Scientist: The target is the chi subunit of DNA polymerase III: MTRIDFAFGAPDRLRTACQVVRKRYLAGQRLVVYCRDGSRLAAFDRMLWAFDDTSFVPHVLANDPLAAETPVVLTAGDPQQAAAAAGQGGQPQPSWLLNLDSDCPPGFEAFERLLEIVSDDPEDKQAARQRWRTYLTAGHTPQSHDLSRQQPDG

The starting minibinder is: MSVEEIPEEVIEISERAIKKAKKLGLPPQFIPNFLFVKILAERYLEEAKDGKMSDYASEQIRYMLEVLEKQEEKLDEMEEEEEEEQ

In silico complex, binder last:
Amino acid sequence: MTRIDFAFGAPDRLRTACQVVRKRYLAGQRLVVYCRDGSRLAAFDRMLWAFDDTSFVPHVLANDPLAAETPVVLTAGDPQQAAAAAGQGGQPQPSWLLNLDSDCPPGFEAFERLLEIVSDDPEDKQAARQRWRTYLTAGHTPQSHDLSRQQPDG
Amino acid sequence: MSVEEIPEEVIEISERAIKKAKKLGLPPQFIPNFLFVKILAERYLEEAKDGKMSDYASEQIRYMLEVLEKQEEKLDEMEEEEEEEQ
């Protein structure tokens, strides 16, 4: 059953997501980043290139012919199809799913892990509460992590 | 710079950056990012030659060029420091 983790207290949802993606990429994890809102996904795409001056995370849209060259892909469509497109950095590992949309990702139950990020913005918190209830009703037990109280990863 | 010239420049800078990083004895983790960018640029160059380069690919390769230029500038500064010590 999919393990669902909510990280709340993020100062900025998209920038925090960039940090999560980089951490998972460096750990060798395959990722699908889902957002049906095309303008938000485009903003995240640009930010993921720029947020760290010392390196960059190779990534493309899942429908790009170069998706097979990267373990990180972005999609506004079916996350399972995107997971099939993403390249392997080594031995096969299941892709994790990162949600940047306001709604729950379709087909999230096919993934081992689903990562959720919640900023302090009231609209983001309200949408996240709706997603949390949806996961509970579907029989999942999401876990929560308060980023405002946590030490930086290290 | 033309649609073919940008990926060609990215390939050339990434190759120079790999060579400079090895000459400077930098840790091997610097190499994989340049290699990924080179691979992506090689694919985008093929798309450009076929007249099939998407707007997405054009945006990506231009950003890659900007980042690579900054990173090569840092490598050049490190090389200048080593030459002054001799």

Colleague: All structures and binding effects here are model predictions, so experiments might show something different.

Scientist: In the first step, can the E4P, K74R variant out-bind the starting design in the predictions?

Colleague: Yes, it can, and it becomes the working design. Binder position 4, in helix 1, has no steady target contact before or after. In helix 3, K74 only grazes target D53, and R74 makes no lasting contact. Elsewhere, binder N33 and F36 gain packing around target P58 to V60, while binder R43 and Y44 lose contacts. The replacements' own contacts don't explain the improvement.

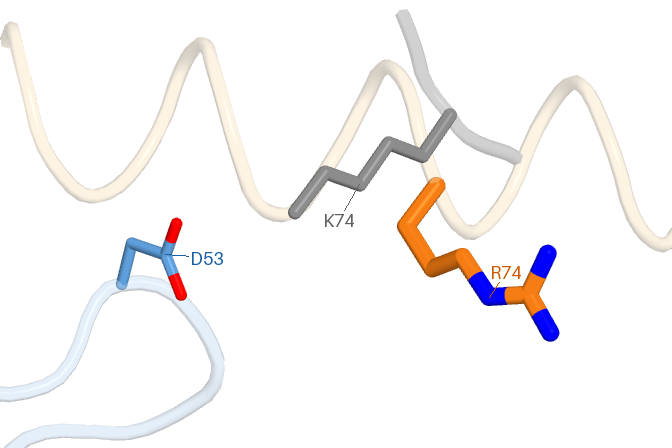
K74R near target D53, with the old side chain gray, the new one orange and target residues blue. The close-ups each come from a single predicted structure, whose polar contacts are dashed; the description keeps to bonds found in a majority of the models.

Scientist: Is the variant with N33A, F34Y and L40Y, all in helix 2, predicted to be the better binder?

Colleague: Yes, far better, and all three carry forward. Binder L40 packed only on target L66, whereas Y40 also reaches V60 and D64 and hydrogen-bonds to D64. Y34 rests against target F56, which F34 hardly reached. A33 gives up asparagine's hydrogen bonds to target Y25 and the F56 backbone but still packs on F56 and P58. Broader aromatic coverage may be the benefit, though no single replacement can take the credit.

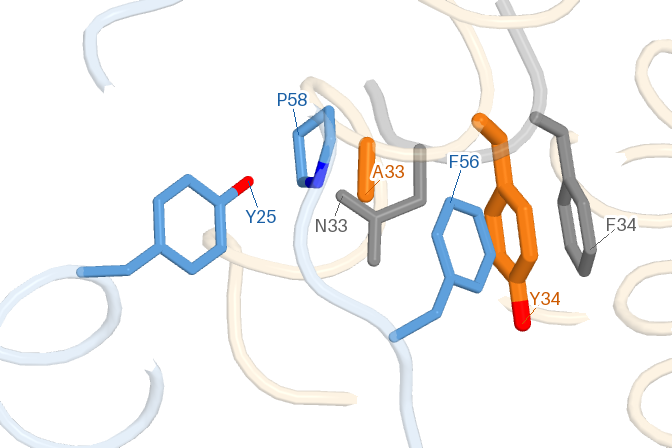
N33A and F34Y beside target Y25, F56 and P58.

Scientist: Should I expect F36L with Q71M to boost binding?

Colleague: Yes, a boost is predicted, and both join the working design. In helix 2, L36 keeps target P58 and E69 but drops phenylalanine's contacts with V60 and T70. In helix 3, M71 trades a hydrogen bond to the target D53 backbone for packing along T54, S55 and F56, a loop that may suit a flexible, nonpolar side chain. Binder A33 also gains packing and a backbone hydrogen bond with target Y25, and binder V37 reaches target P58.

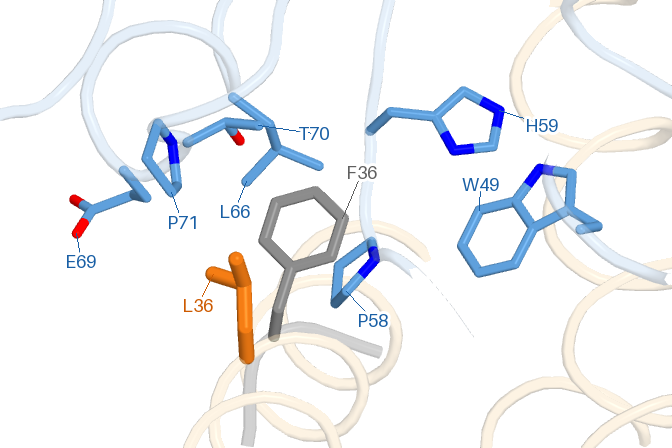
F36L among target P58, E69 and T70.

Scientist: Does L36F with M71H retain, exceed or fall short of the working design's predicted binding?

Colleague: It falls far short, so neither is kept. Binder F36 regains target V60 and T70, and H71 touches the same loop residues as methionine. However, binder A33, V37 and Y40 lose packing on target Y25, P58 and W49, respectively. The bulkier ring at 36 may unsettle its neighbors, or the more polar histidine may suit the loop less well.

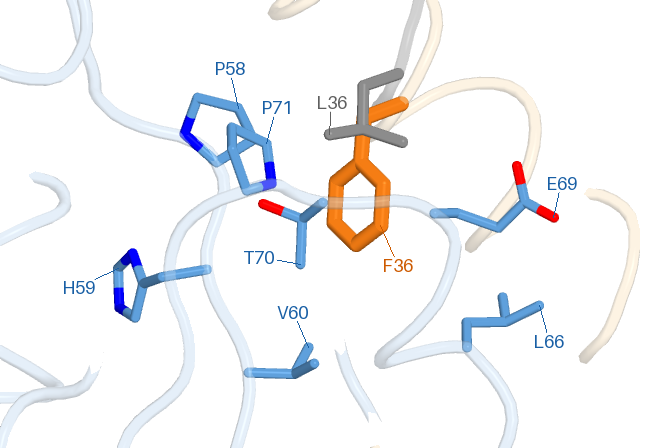
L36F with target P58, V60, E69 and T70.

Scientist: Can V67A with M71H, both in helix 3, out-bind the working design?

Colleague: No, its predicted binding falls short. Binder V67 spans target W49 and F56, but the shorter alanine reaches only W49. H71 packs on target T54 and hydrogen-bonds to its backbone, while losing S55 and F56. Both positions thus let go of F56, and a new hydrogen bond probably cannot repay that lost hydrophobic cover.

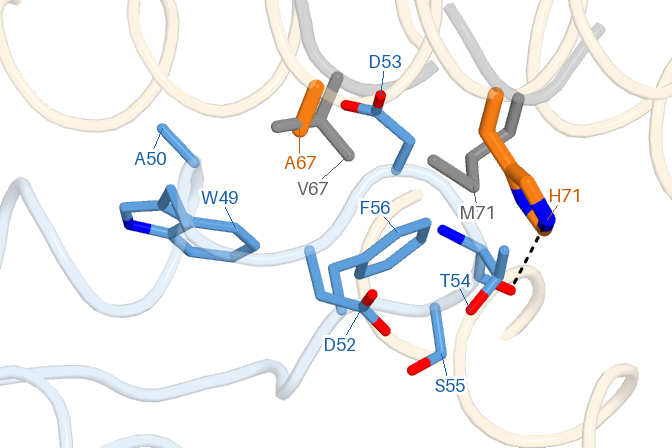
V67A and M71H near target W49, T54 and F56.

Scientist: Is the F30H, I39R, M71H variant predicted to bind better?

Colleague: No, far worse. In helix 2, F30 lies against target L26 and S55, whereas the smaller, more polar H30 merely brushes T54. Binder R39 forms a salt bridge with target E69, which isoleucine scarcely touched, and H71 keeps methionine's partners. Binder A33 and V37 lose target Y25 and P58, respectively. The lost nonpolar packing plausibly outweighs the new charge pair.

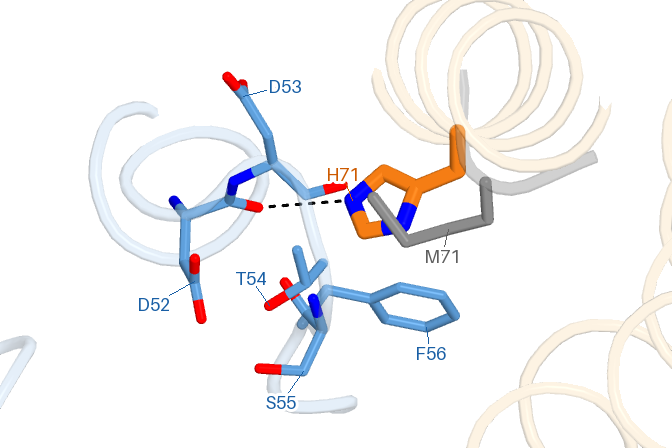
M71H along target T54, S55 and F56.

Scientist: Should I expect a boost from L36F, I39R and M71H together?

Colleague: No, expect a decline. Binder F36 again adds target V60 and T70, R39 pairs with target E69, and H71 loses target T54. The A33 contacts with target Y25 disappear, as does V37's with P58. The predicted drop is smaller than with L36F and M71H alone, so the salt bridge may help somewhat in this combination.

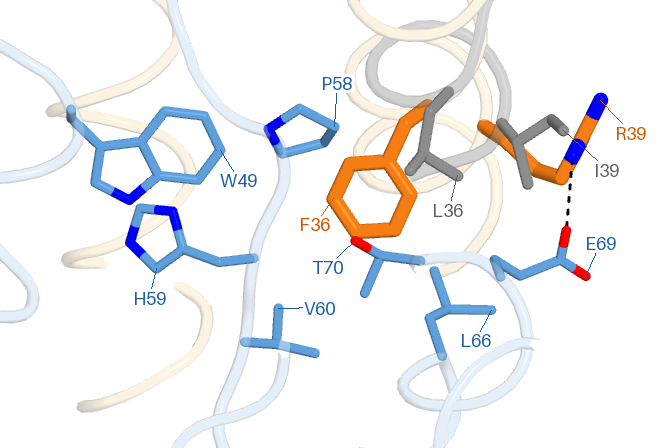
L36F and I39R near target P58, V60, E69 and T70.

Scientist: How does predicted binding compare with Q29S, A33F and V37I in helix 2?

Colleague: It falls far short, and the variant has no reliable placement on the target. In the working design, Q29 only skims target L26, but A33 sits against Y25, F56 and P58, and V37 against W49, F56 and P58. Enlarging both closely packed side chains may leave too little room for the helix, though I can't tell which replacement matters most.

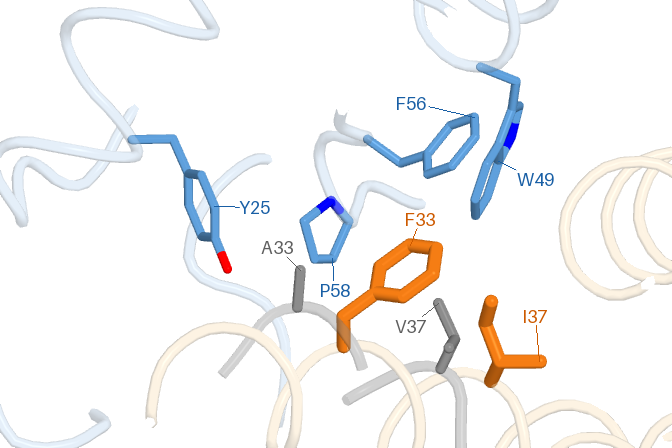
A33F and V37I with target Y25, W49, F56 and P58.

Scientist: Can the Y40F, Y63W, L68I variant beat the working design?

Colleague: No, it is predicted to bind less well. Binder F40 still packs on target W49, P58, V60 and L66, but without a hydroxyl it loses tyrosine's hydrogen bonds to T70 and the H59 backbone. In helix 3, W63 keeps target R46 and W49, and I68 keeps F56. The missing hydroxyl is a reasonable suspect, although the other two shape changes could contribute.

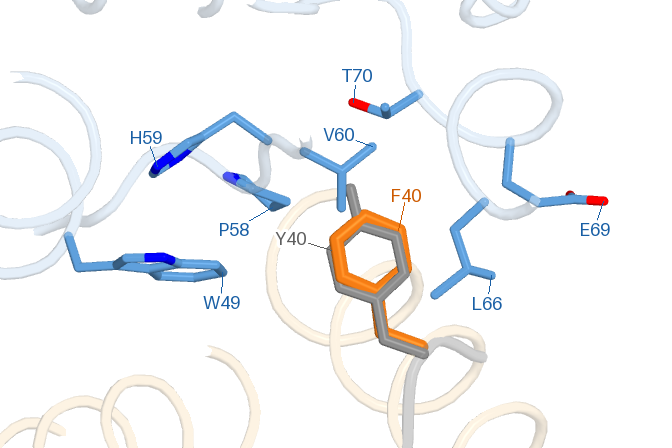
Y40F among target W49, P58, H59, V60, L66 and T70.

Scientist: Is L68M with M71H predicted to make the better binder?

Colleague: No, a worse one. Binder M68 packs on target F56 as leucine did, while H71 keeps S55 and F56 but loses T54. Binder A33 loses its hydrogen bond to target Y25, and V37 its packing on P58. Every variant with H71 so far has declined, suggesting methionine fits better, but histidine has always arrived with other replacements.

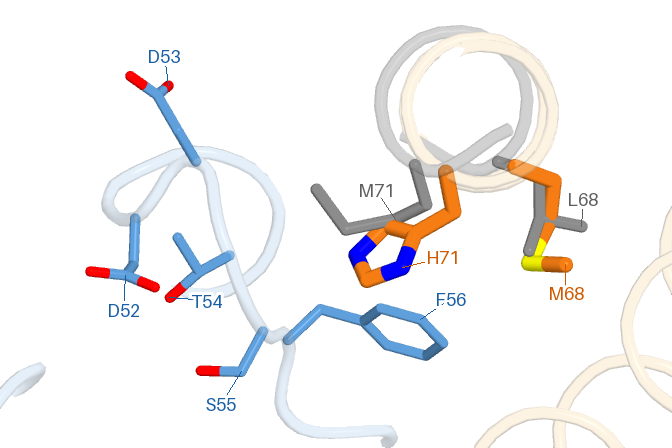
L68M and M71H beside target T54, S55 and F56.

Scientist: Should I expect L35S with L36F to improve binding?

Colleague: No, a decline is predicted. Binder position 35 has no steady target contact with either side chain. F36 again picks up target V60 and T70, while binder A33 loses Y25 and V37 loses P58. This happens with M71 intact, strengthening the case for leucine at 36, though serine, a poorer helix former, could itself weaken helix 2.

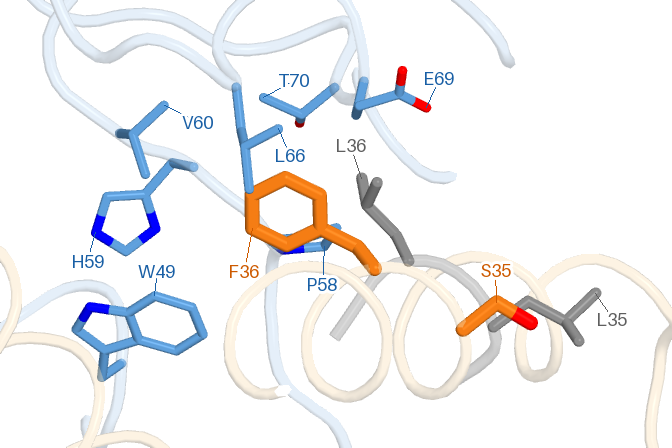
L35S and L36F near target P58, V60, E69 and T70.

Scientist: Does the L36K, Y40K, Q60R variant retain, exceed or fall short of the working design's predicted binding?

Colleague: It falls far short, with no dependable binding position. The replacements remove binder L36 from target P58, Y40 from its largely hydrophobic site, and helix 3's Q60, which hydrogen-bonds to target W49 and the H59 backbone. Burying three positive charges here would probably be costly, even with acidic target residues nearby.

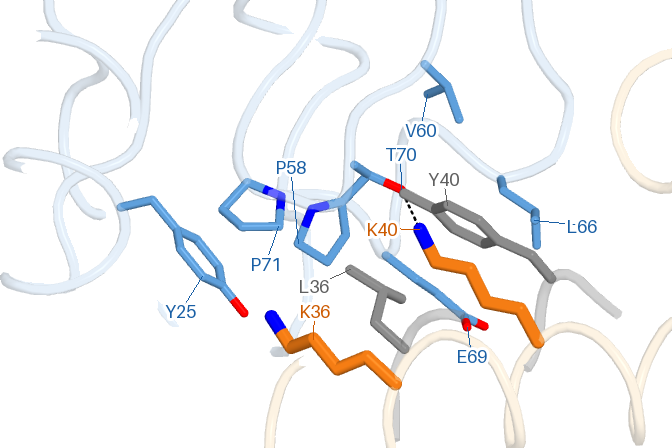
L36K and Y40K with target P58, V60, L66 and E69.

Scientist: Can Y40R with R43V out-bind the working design?

Colleague: No, it is predicted to be far weaker. Binder R40 forms a salt bridge with target D64 and keeps L66, but abandons tyrosine's other partners. Further along helix 2, V43 loses arginine's packing on target L66 and its salt bridge with E69. The binder shifts on the target, suggesting that one new charge pair cannot replace these anchors.

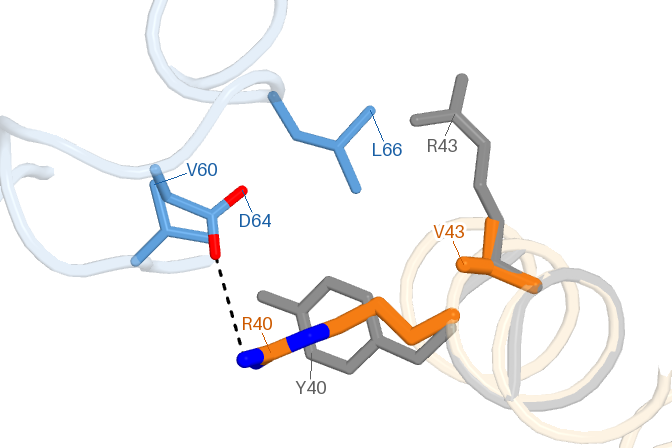
Y40R and R43V near target V60, D64 and L66, with the old binder laid onto the new pose.

Scientist: Is the Y34I, Y40A variant predicted to bind better?

Colleague: No, much worse. Binder I34 hardly reaches target F56, where tyrosine packed. A40 keeps only target L66, losing both hydrogen bonds and the packing on W49, P58 and V60. Removing two aromatic rings likely leaves the interface underfilled.

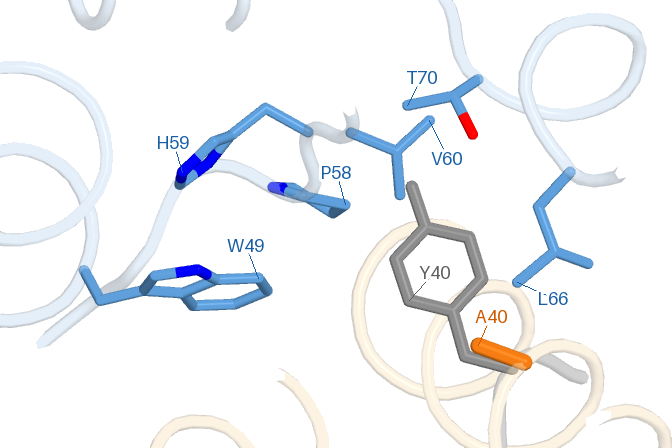
Y40A with target W49, P58, V60 and L66.

Scientist: Should I expect a boost from A33Q, L36D and Q60F?

Colleague: No, expect a steep decline, with no trustworthy model of the complex. Glutamine may crowd binder A33's snug site, aspartate puts a negative charge where L36 met target P58 and the acidic E69, and phenylalanine cannot make binder Q60's side-chain hydrogen bonds. Any of these could be responsible.

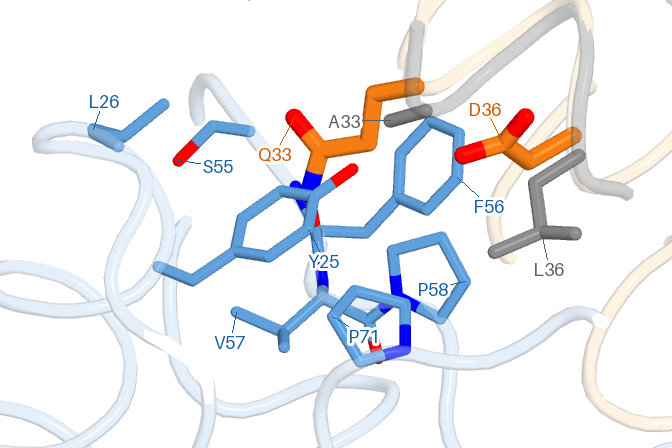
A33Q and L36D near target Y25, F56 and P58, with the variant laid onto the earlier design's pose.

Scientist: How does Y44N, Y63D, M71Q compare with the working design in predicted binding?

Colleague: It falls far short. In helix 2, N44 loses tyrosine's hydrogen bond to target D64 and its packing on L66. Binder D63 touches target A50 instead of R46 and W49, and Q71 keeps only target F56. The binder shifts, perhaps because polar side chains have replaced packing at three separate sites.

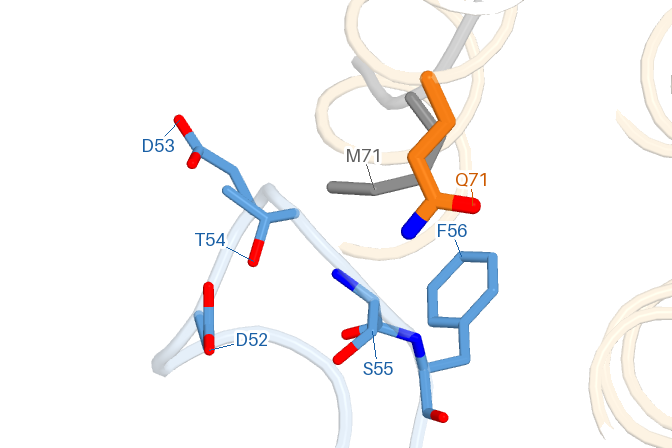
M71Q beside target T54, S55 and F56.

Scientist: Which design is best overall?

Colleague: The working design from the third step, carrying E4P, N33A, F34Y, F36L, L40Y, Q71M and K74R. It is predicted to bind far better than the start, with a confidently modelled interface. Its sequence is: MSVPEIPEEVIEISERAIKKAKKLGLPPQFIPAYLLVKIYAERYLEEAKDGKMSDYASEQIRYMLEVLEKMEERLDEMEEEEEEEQ

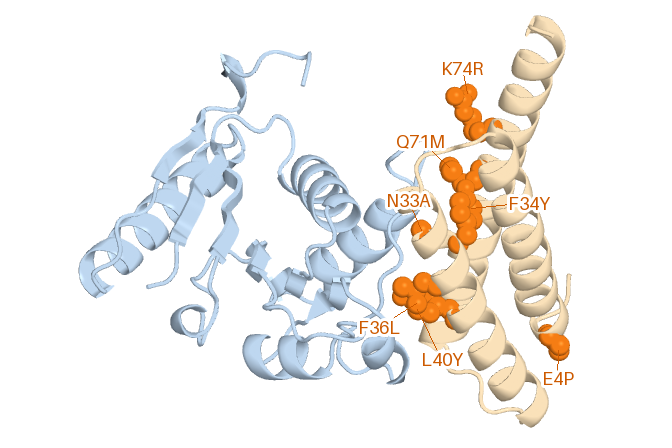
The final complex, with the target pale blue, the binder pale orange and side chains that differ from the start as orange spheres.

Scientist: What does this target want from a binder?

Colleague: The predictions favor nonpolar cover over target W49, F56, P58, V60 and L66, although replacements came in groups, so individual preferences are inferences. On binder helix 2, they favor aromatics at 30 and 34, compact A33 and V37, leucine at 36, and tyrosine at 40 for both packing and hydrogen bonding. Binder R43 and Y44 meet target E69 and D64, respectively.

On helix 3, binder Y56 and Q60 supply hydrogen bonds, Y63 and M64 cover target W49, and V67, L68 and M71 surround target F56. The predictions argue against extra bulk at binder positions 33 and 36, charges at 36, 40 and 63, polar replacements at 71, and giving up hydrophobic packing for a single salt bridge.